The target is a DUF4398 domain-containing protein from Pseudomonadota.

Target sequence: MSLDYRKECMMNPDVNGTPTYELAETGKHDLASMLACCAAEADSYWRQAEGERQCAAPYYFERAAILLRKAKDYSGEIDICERWKAIANDYKRQPMVKARQAALVHKGPRAEAILARLKKAKELVRKEKVARVKQAR

Starting nanobody, numbered sequentially along the chain: QVQLQESGGGLVQAGGSLRLSCAASGSISSIYETGWYRQAPGKEREFVAAINVFDDINYADSVKGRFTISRDNAKNTVYLQMNSLKPEDTAVYYCAVRRYSSIKFRYWGQGTQVTVSS

Computed backbone of the complex, before any changes:
């Protein structure tokens, strides 16, 4: 019991003591806030012991990606979507996920939407490069 | 502390439907995610469906398209609508919650029996 309590306490994602879900209530339209939440979620995920990891929440990664797209920062959008992809790929290999004993967070609609968004962002970077080459002529 | 009460189980013919309910009470304000799990005799408990506060919904592959999870925040209740039931869905169904402070489902209901006859 006590070991589980310590793991649980150490794994609560927060930004300077404020839980990520609280930051989302007031800051879901603020890029800096959503990026900070992504960092906290990723840090919490990777600090868990290999083979015992619970998934990060995809919500913050999608929010940050949406805001980066609105700012036309497609390289930033790629970066944040790839951070989620790395987590999802690791999570699907966890023993409890393979044993069908844990939620399939990596296969949920929001998780898959982030991967689709990554593909589109890569296309937009390519189109932006082509447009710059044409203008320079 | 969180207390969970499942209801809605029973005996049903194959192809039928049931709706399970999981009513939460106690310290419910910090519930992050509610999940449904099931355990058939002689088998490991397995994941069925989950819903979190952001309405991220996840289903086991074996129930996608047949089962629907939903939440009524006014009643602090999560539902599992089970349609097109098969004999292999026969199990004790448990609801479980985890809080923001925990990565593990620490609060479990007592379970409700679902039996699907062929």
């Amino acid at each position: 019991m006590s070991l589980d309590y310590r793991k649980e306490c150490m794994m609560n994602p927060d930004v300077n003591g404020t839980p990520t879900y609280e930051l989302a209530e007031t800051g879901k339209h603020d890029l800096a806030s959503m990026l900070a939440c992504c960092a906290a979620e990723a840090d919490s995920y990777w600090r868990q012991a290999e083979g015992e990891r619970q998934c990060a929440a995809p919500y913050y990664f999608e929010r940050a990606a949406i805001l980066l797209r609105k700012a036309k920062d497609y390289s930033g959008e790629i970066d944040i979507c790839e951070r989620w992809k790395a987590i999802a790929n690791d999570y699907k290999r966890q023993p409890m996920v393979k044993a069908r004993q844990a939620a399939l967070v990596h296969k949920g609609p929001r998780a898959e939407a982030i991967l689709a968004r990554l593909k589109k962002a890569k296309e937009l970077v390519r189109k932006e490069k082509v447009a710059r080459v044409k203008q320079a002529r | 502390q969180v207390q969970l009460q499942e209801s809605g189980g029973g005996l049903v013919q194959a192809g039928g439907s049931l709706r399970l309910s999981c009513a939460a009470s106690g310290s419910i304000s910090s519930i992050y995610e509610t999940g449904w799990y099931r355990q058939a005799p002689g088998k490991e408990r397995e994941f069925v469906a989950a819903i979190n506060v952001f309405d991220d919904i996840n289903y086991a592959d074996s129930v996608k398209g047949r089962f629907t999870i939903s939440r009524d925040n006014a009643k602090n209740t999560v539902y599992l609508q089970m349609n097109s039931l098969k004999p292999e869905d026969t199990a004790v169904y448990y609801c479980a919650v985890r809080r923001y402070s925990s990565i593990k489902f620490r609060y479990w209901g007592q379970g409700t029996q679902v039996t699907v006859s062929s």

All structures and outcomes here come from computation, not from laboratory measurement.

The Ile103Tyr variant, built from the starting nanobody, is predicted to be the weaker binder. Ile103, in CDR3, lies against target Gln54, and with tyrosine the complex cannot be modelled reliably. The aromatic ring may be too bulky here.

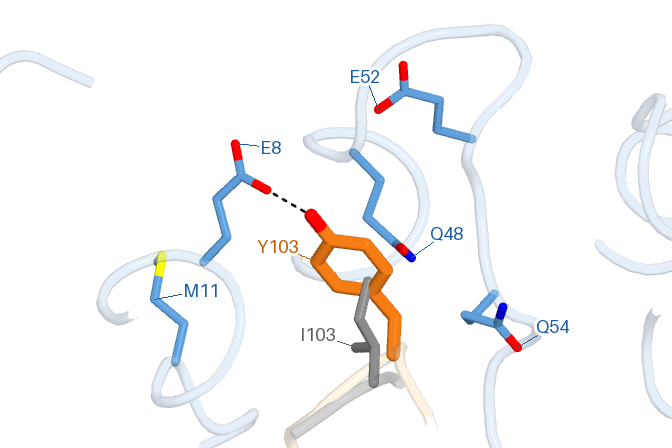
Ile103Tyr with target Met11, Gln48 and Gln54; the old side chain is gray, the new one orange and the target's residues blue. Each close-up shows one of several predicted models, with close polar atoms joined by dashes; the text goes by what most predictions agree on, which may be fewer bonds.

With Asp56Tyr, predicted binding deteriorates sharply relative to the parent. Asp56, in CDR2, rests against target Arg110 and forms a salt bridge with it. The variant has no dependable pose, plausibly because a neutral ring cannot replace that charge pairing.

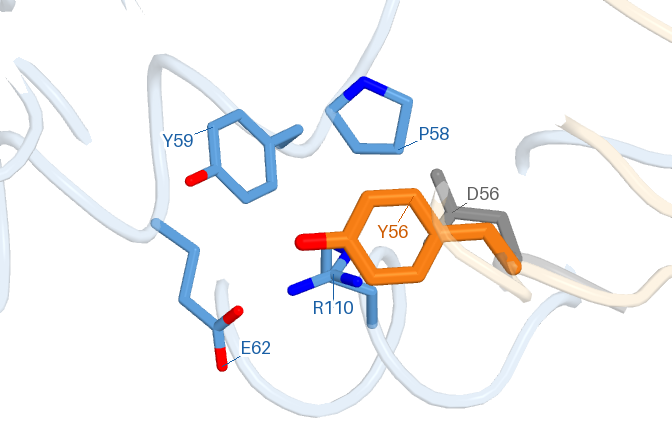
Asp56Tyr laid onto the parent's pose, with target Pro58, Tyr59 and Arg110.

Should Ser101Phe be made, recognition of the target is expected to deteriorate greatly. This CDR3 serine only grazes target Glu8, Cys9 and Asn12, and the variant's placement is uncertain. A lightly contacting residue may still have little room to grow.

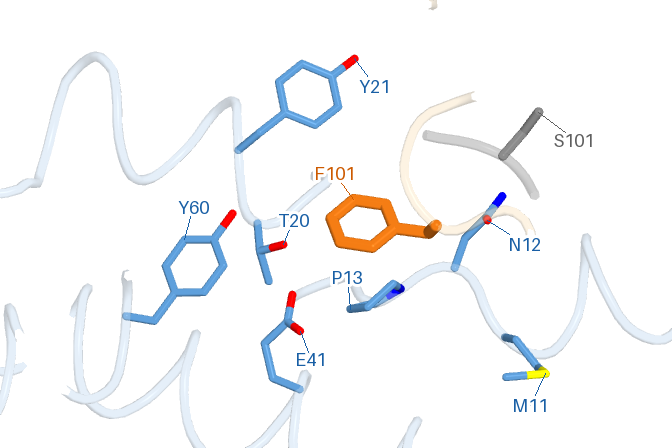
Ser101Phe laid onto the parent's pose, with target Asn12, Pro13, Tyr21 and Glu41.

Ser101Asn is predicted to render the binder less potent than the parent. Serine's light contacts again give way to an unreliable pose. Asparagine is polar too, so polarity alone seems insufficient, and serine's small size may matter.

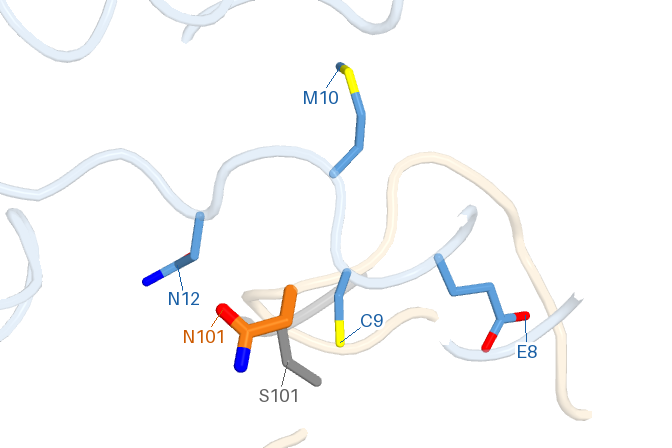
Ser101Asn with target Glu8, Cys9 and Asn12.

Should the binder carry Ser102Glu, its computed affinity falls. Ser102, in CDR3, sits against target Glu8, and the variant finds no trustworthy placement. Repulsion between neighboring carboxylates is a likely cause.

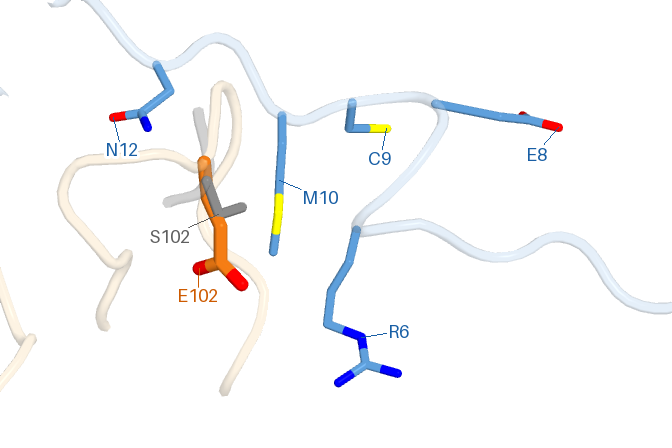
Ser102Glu with target Arg6, Glu8 and Asn12.

Ile103Val is predicted to be affinity-reducing. Valine keeps isoleucine's branching but is a carbon shorter, and the contact with target Gln54 cannot be confirmed in the uncertain model. Since tyrosine also loses, the site may prefer isoleucine's particular size and shape.

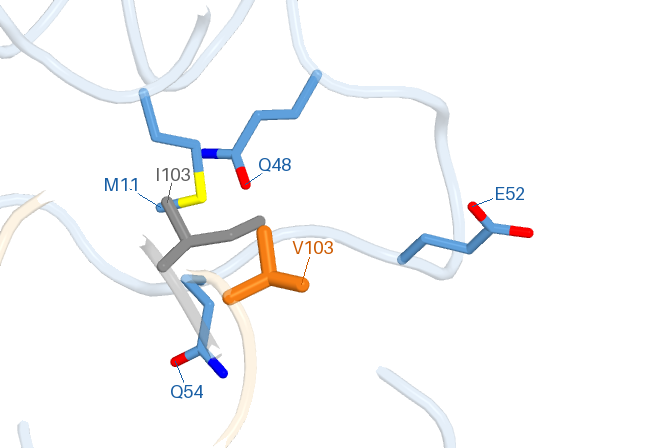
Ile103Val with target Met11, Gln48 and Gln54.

The Arg106Glu variant is modelled as a much weaker binder than the parent. Arg106, in CDR3, leans on target Glu8 and forms a salt bridge with it. The charge reversal leaves the pose unresolved, probably by turning attraction into repulsion.

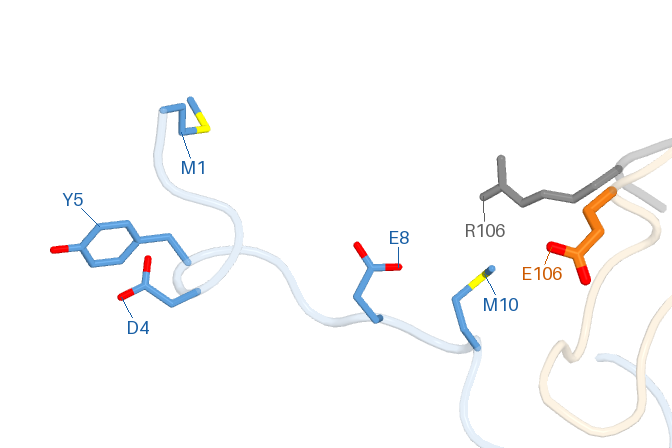
Arg106Glu with target Asp4, Tyr5 and Glu8.

With Phe54Lys, computed binding deteriorates steeply. Phe54, in CDR2, nestles against target Tyr21, Tyr59 and Tyr60, while its backbone hydrogen-bonds to target Arg110. No reliable complex emerges with lysine, whose flexible, charged chain is presumably a poor substitute for a ring among aromatic neighbors.

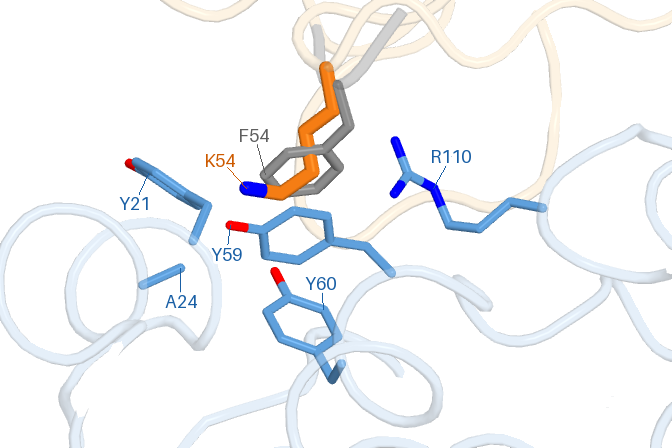
Phe54Lys laid onto the parent's pose, with target Tyr21, Tyr59, Tyr60 and Arg110.

Should Tyr59Asp be made in CDR2, predicted recognition suffers badly. The binder's Tyr59 merely brushes target Leu104, yet the variant cannot be placed with confidence. So faint a contact does not explain the loss; the ring may instead support the nanobody's own structure.

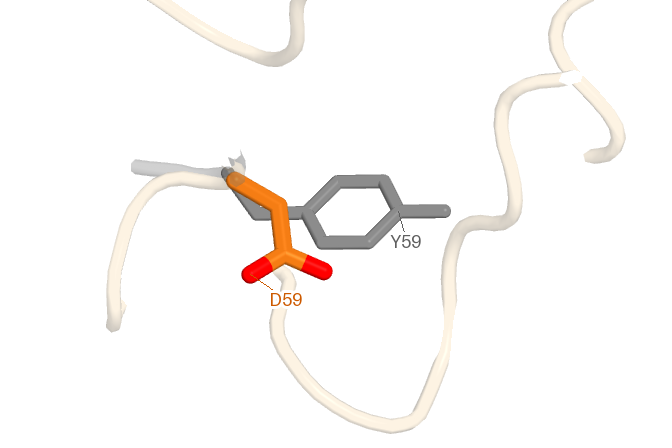
Tyr59Asp, with no target residue close enough to be drawn.

Asp56Thr is expected to render the binder far less potent. Threonine cannot form aspartate's salt bridge with target Arg110, and the pose is again doubtful. A small neutral residue loses heavily, as a large one does, which points to the negative charge as the important feature.

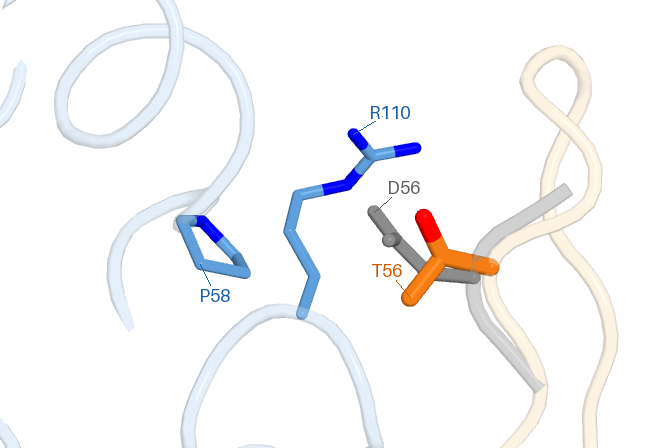
Asp56Thr laid onto the parent's pose, with target Pro58 and Arg110.

Should the binder carry Tyr100Ser, its predicted affinity rises greatly. Tyr100, in CDR3, lies against target Tyr21, whereas serine contacts target Asn12 and hydrogen-bonds to it. Nearby, Ser101 gains a hydrogen bond to target Glu41, and Lys104 replaces Ile103 against target Gln54. Removing the ring seems to let the loop settle into a better polar fit. This variant becomes the parent.

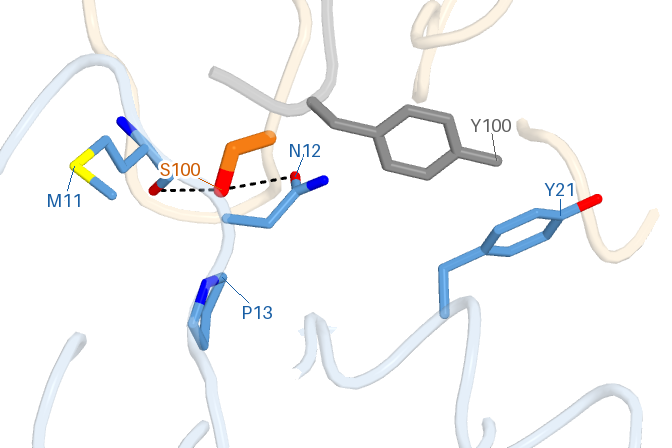
Tyr100Ser with target Asn12, Pro13 and Tyr21.

Arg99Gln is computed to be strongly affinity-reducing relative to the new parent. Arg99, in CDR3, only skims target Asn12, and glutamine makes no consistent target contact. Ser100 now bonds to Asn12 through backbone instead, Ser101 loses its bond to target Glu41, and Ile103 gains contact with target Gln48 and Gln54. The effect is probably indirect, through loop shape, though these exchanges do not explain its size.

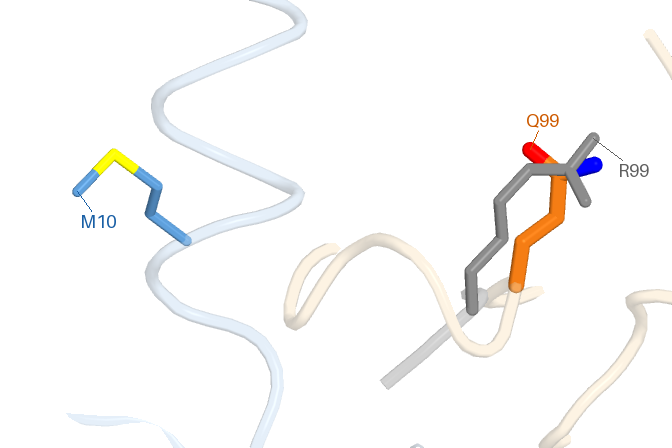
Arg99Gln with target Met10.

The Ser101Leu variant is predicted to bind more weakly than the parent. Here Ser101 hydrogen-bonds to target Glu41 and touches target Ala56. Leucine keeps the Ala56 contact and reaches target Pro13, but has no hydroxyl for Glu41. The added nonpolar contact apparently cannot make up for losing a small, hydrogen-bonding residue.

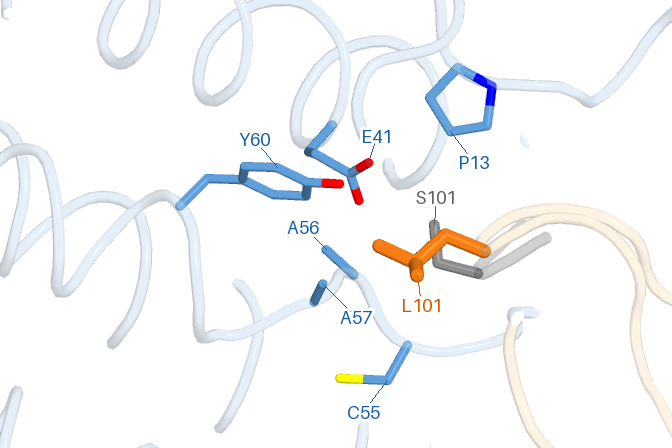
Ser101Leu with target Pro13, Glu41 and Ala56.

With Ser101Asp, modelled binding deteriorates markedly and the pose shifts. Aspartate leaves target Glu41 and Ala56 and makes only glancing contact with target Tyr5, Cys9 and Asn12. Ser100 switches to a backbone bond with Asn12, and Ile103 replaces Lys104 against target Gln54. Repulsion from Glu41 may contribute, but every replacement tried here loses, suggesting a broader preference for serine's compact shape.

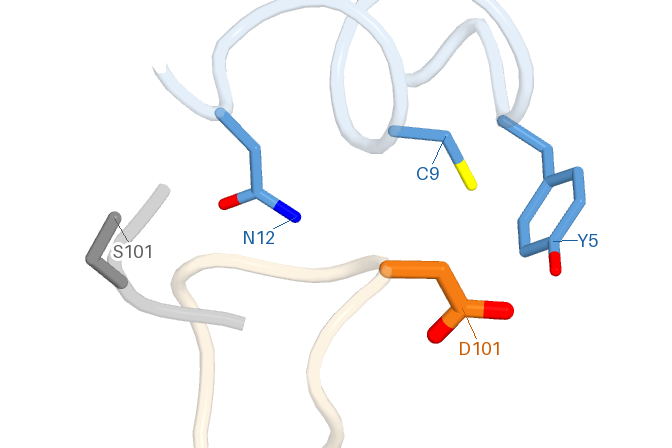
Ser101Asp with target Tyr5, Cys9 and Asn12, the parent laid onto the variant's pose.

Should Arg99Leu be made, recognition of the target is predicted to improve. Arginine's faint contact with target Asn12 becomes an equally faint leucine contact with target Tyr5. Ser101 and Ile103 gain backbone hydrogen bonds to Asn12, while the parent's bonds from Ser100 to Asn12 and from Ser101 to target Glu41 go. Glutamine also removes the charge and those bonds yet loses, so leucine's nonpolar shape may be what helps, perhaps by positioning the loop's backbone. The mutation is carried forward.

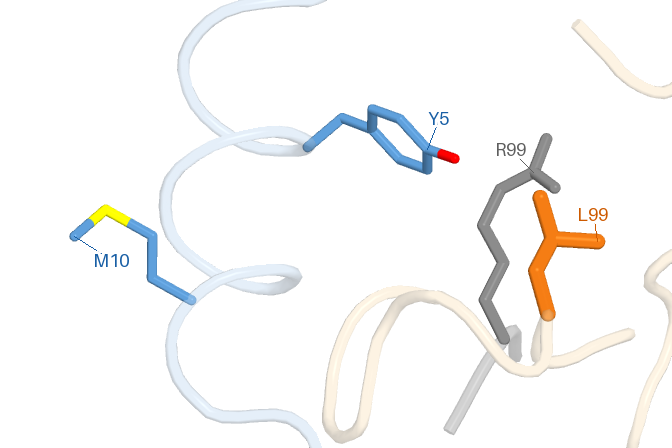
Arg99Leu with target Tyr5 and Met10.

The best design overall combines Tyr100Ser and Arg99Leu. It has a confidently modelled interface and is predicted to bind far better than the starting nanobody.

Final sequence: QVQLQESGGGLVQAGGSLRLSCAASGSISSIYETGWYRQAPGKEREFVAAINVFDDINYADSVKGRFTISRDNAKNTVYLQMNSLKPEDTAVYYCAVRLSSSIKFRYWGQGTQVTVSS

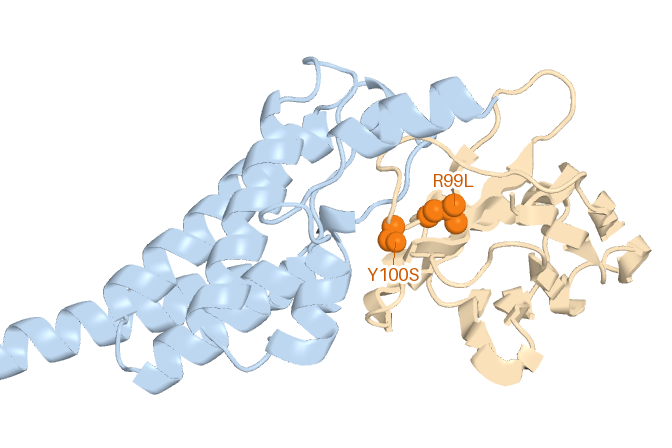
The final complex, with the target pale blue, the binder pale orange and the side chains that differ from the start as orange spheres.

Against this target, the predictions favor a CDR2 with an aromatic residue at 54, set among target Tyr21, Tyr59 and Tyr60, and an acidic residue at 56 to pair with target Arg110. They also favor keeping the binder's Tyr59. Other contacts are present but untested by mutation: Val53 meets target Tyr21, Asn58 holds target Leu104, and in the framework Phe47 lies along target Arg100 to Leu104 while Asp61 pairs with target Lys107.

In CDR3, the predictions favor leucine at 99, small serines at 100 and 101, and isoleucine at 103, an arrangement in which Ser100, Ser101 and Ile103 make backbone hydrogen bonds to target Asn12. Lys104 reaches target Met11, Gln48, Glu52 and Gln54, and Phe105 covers target Glu8. Arg106 is preferred over glutamate, although in the final design it bonds to target Gln54 rather than Glu8.

The changes they disfavor are a neutral residue at 56, lysine at 54, glutamine at 99, larger side chains at 101, tyrosine or valine at 103, and acidic residues at 59, 101, 102 or 106.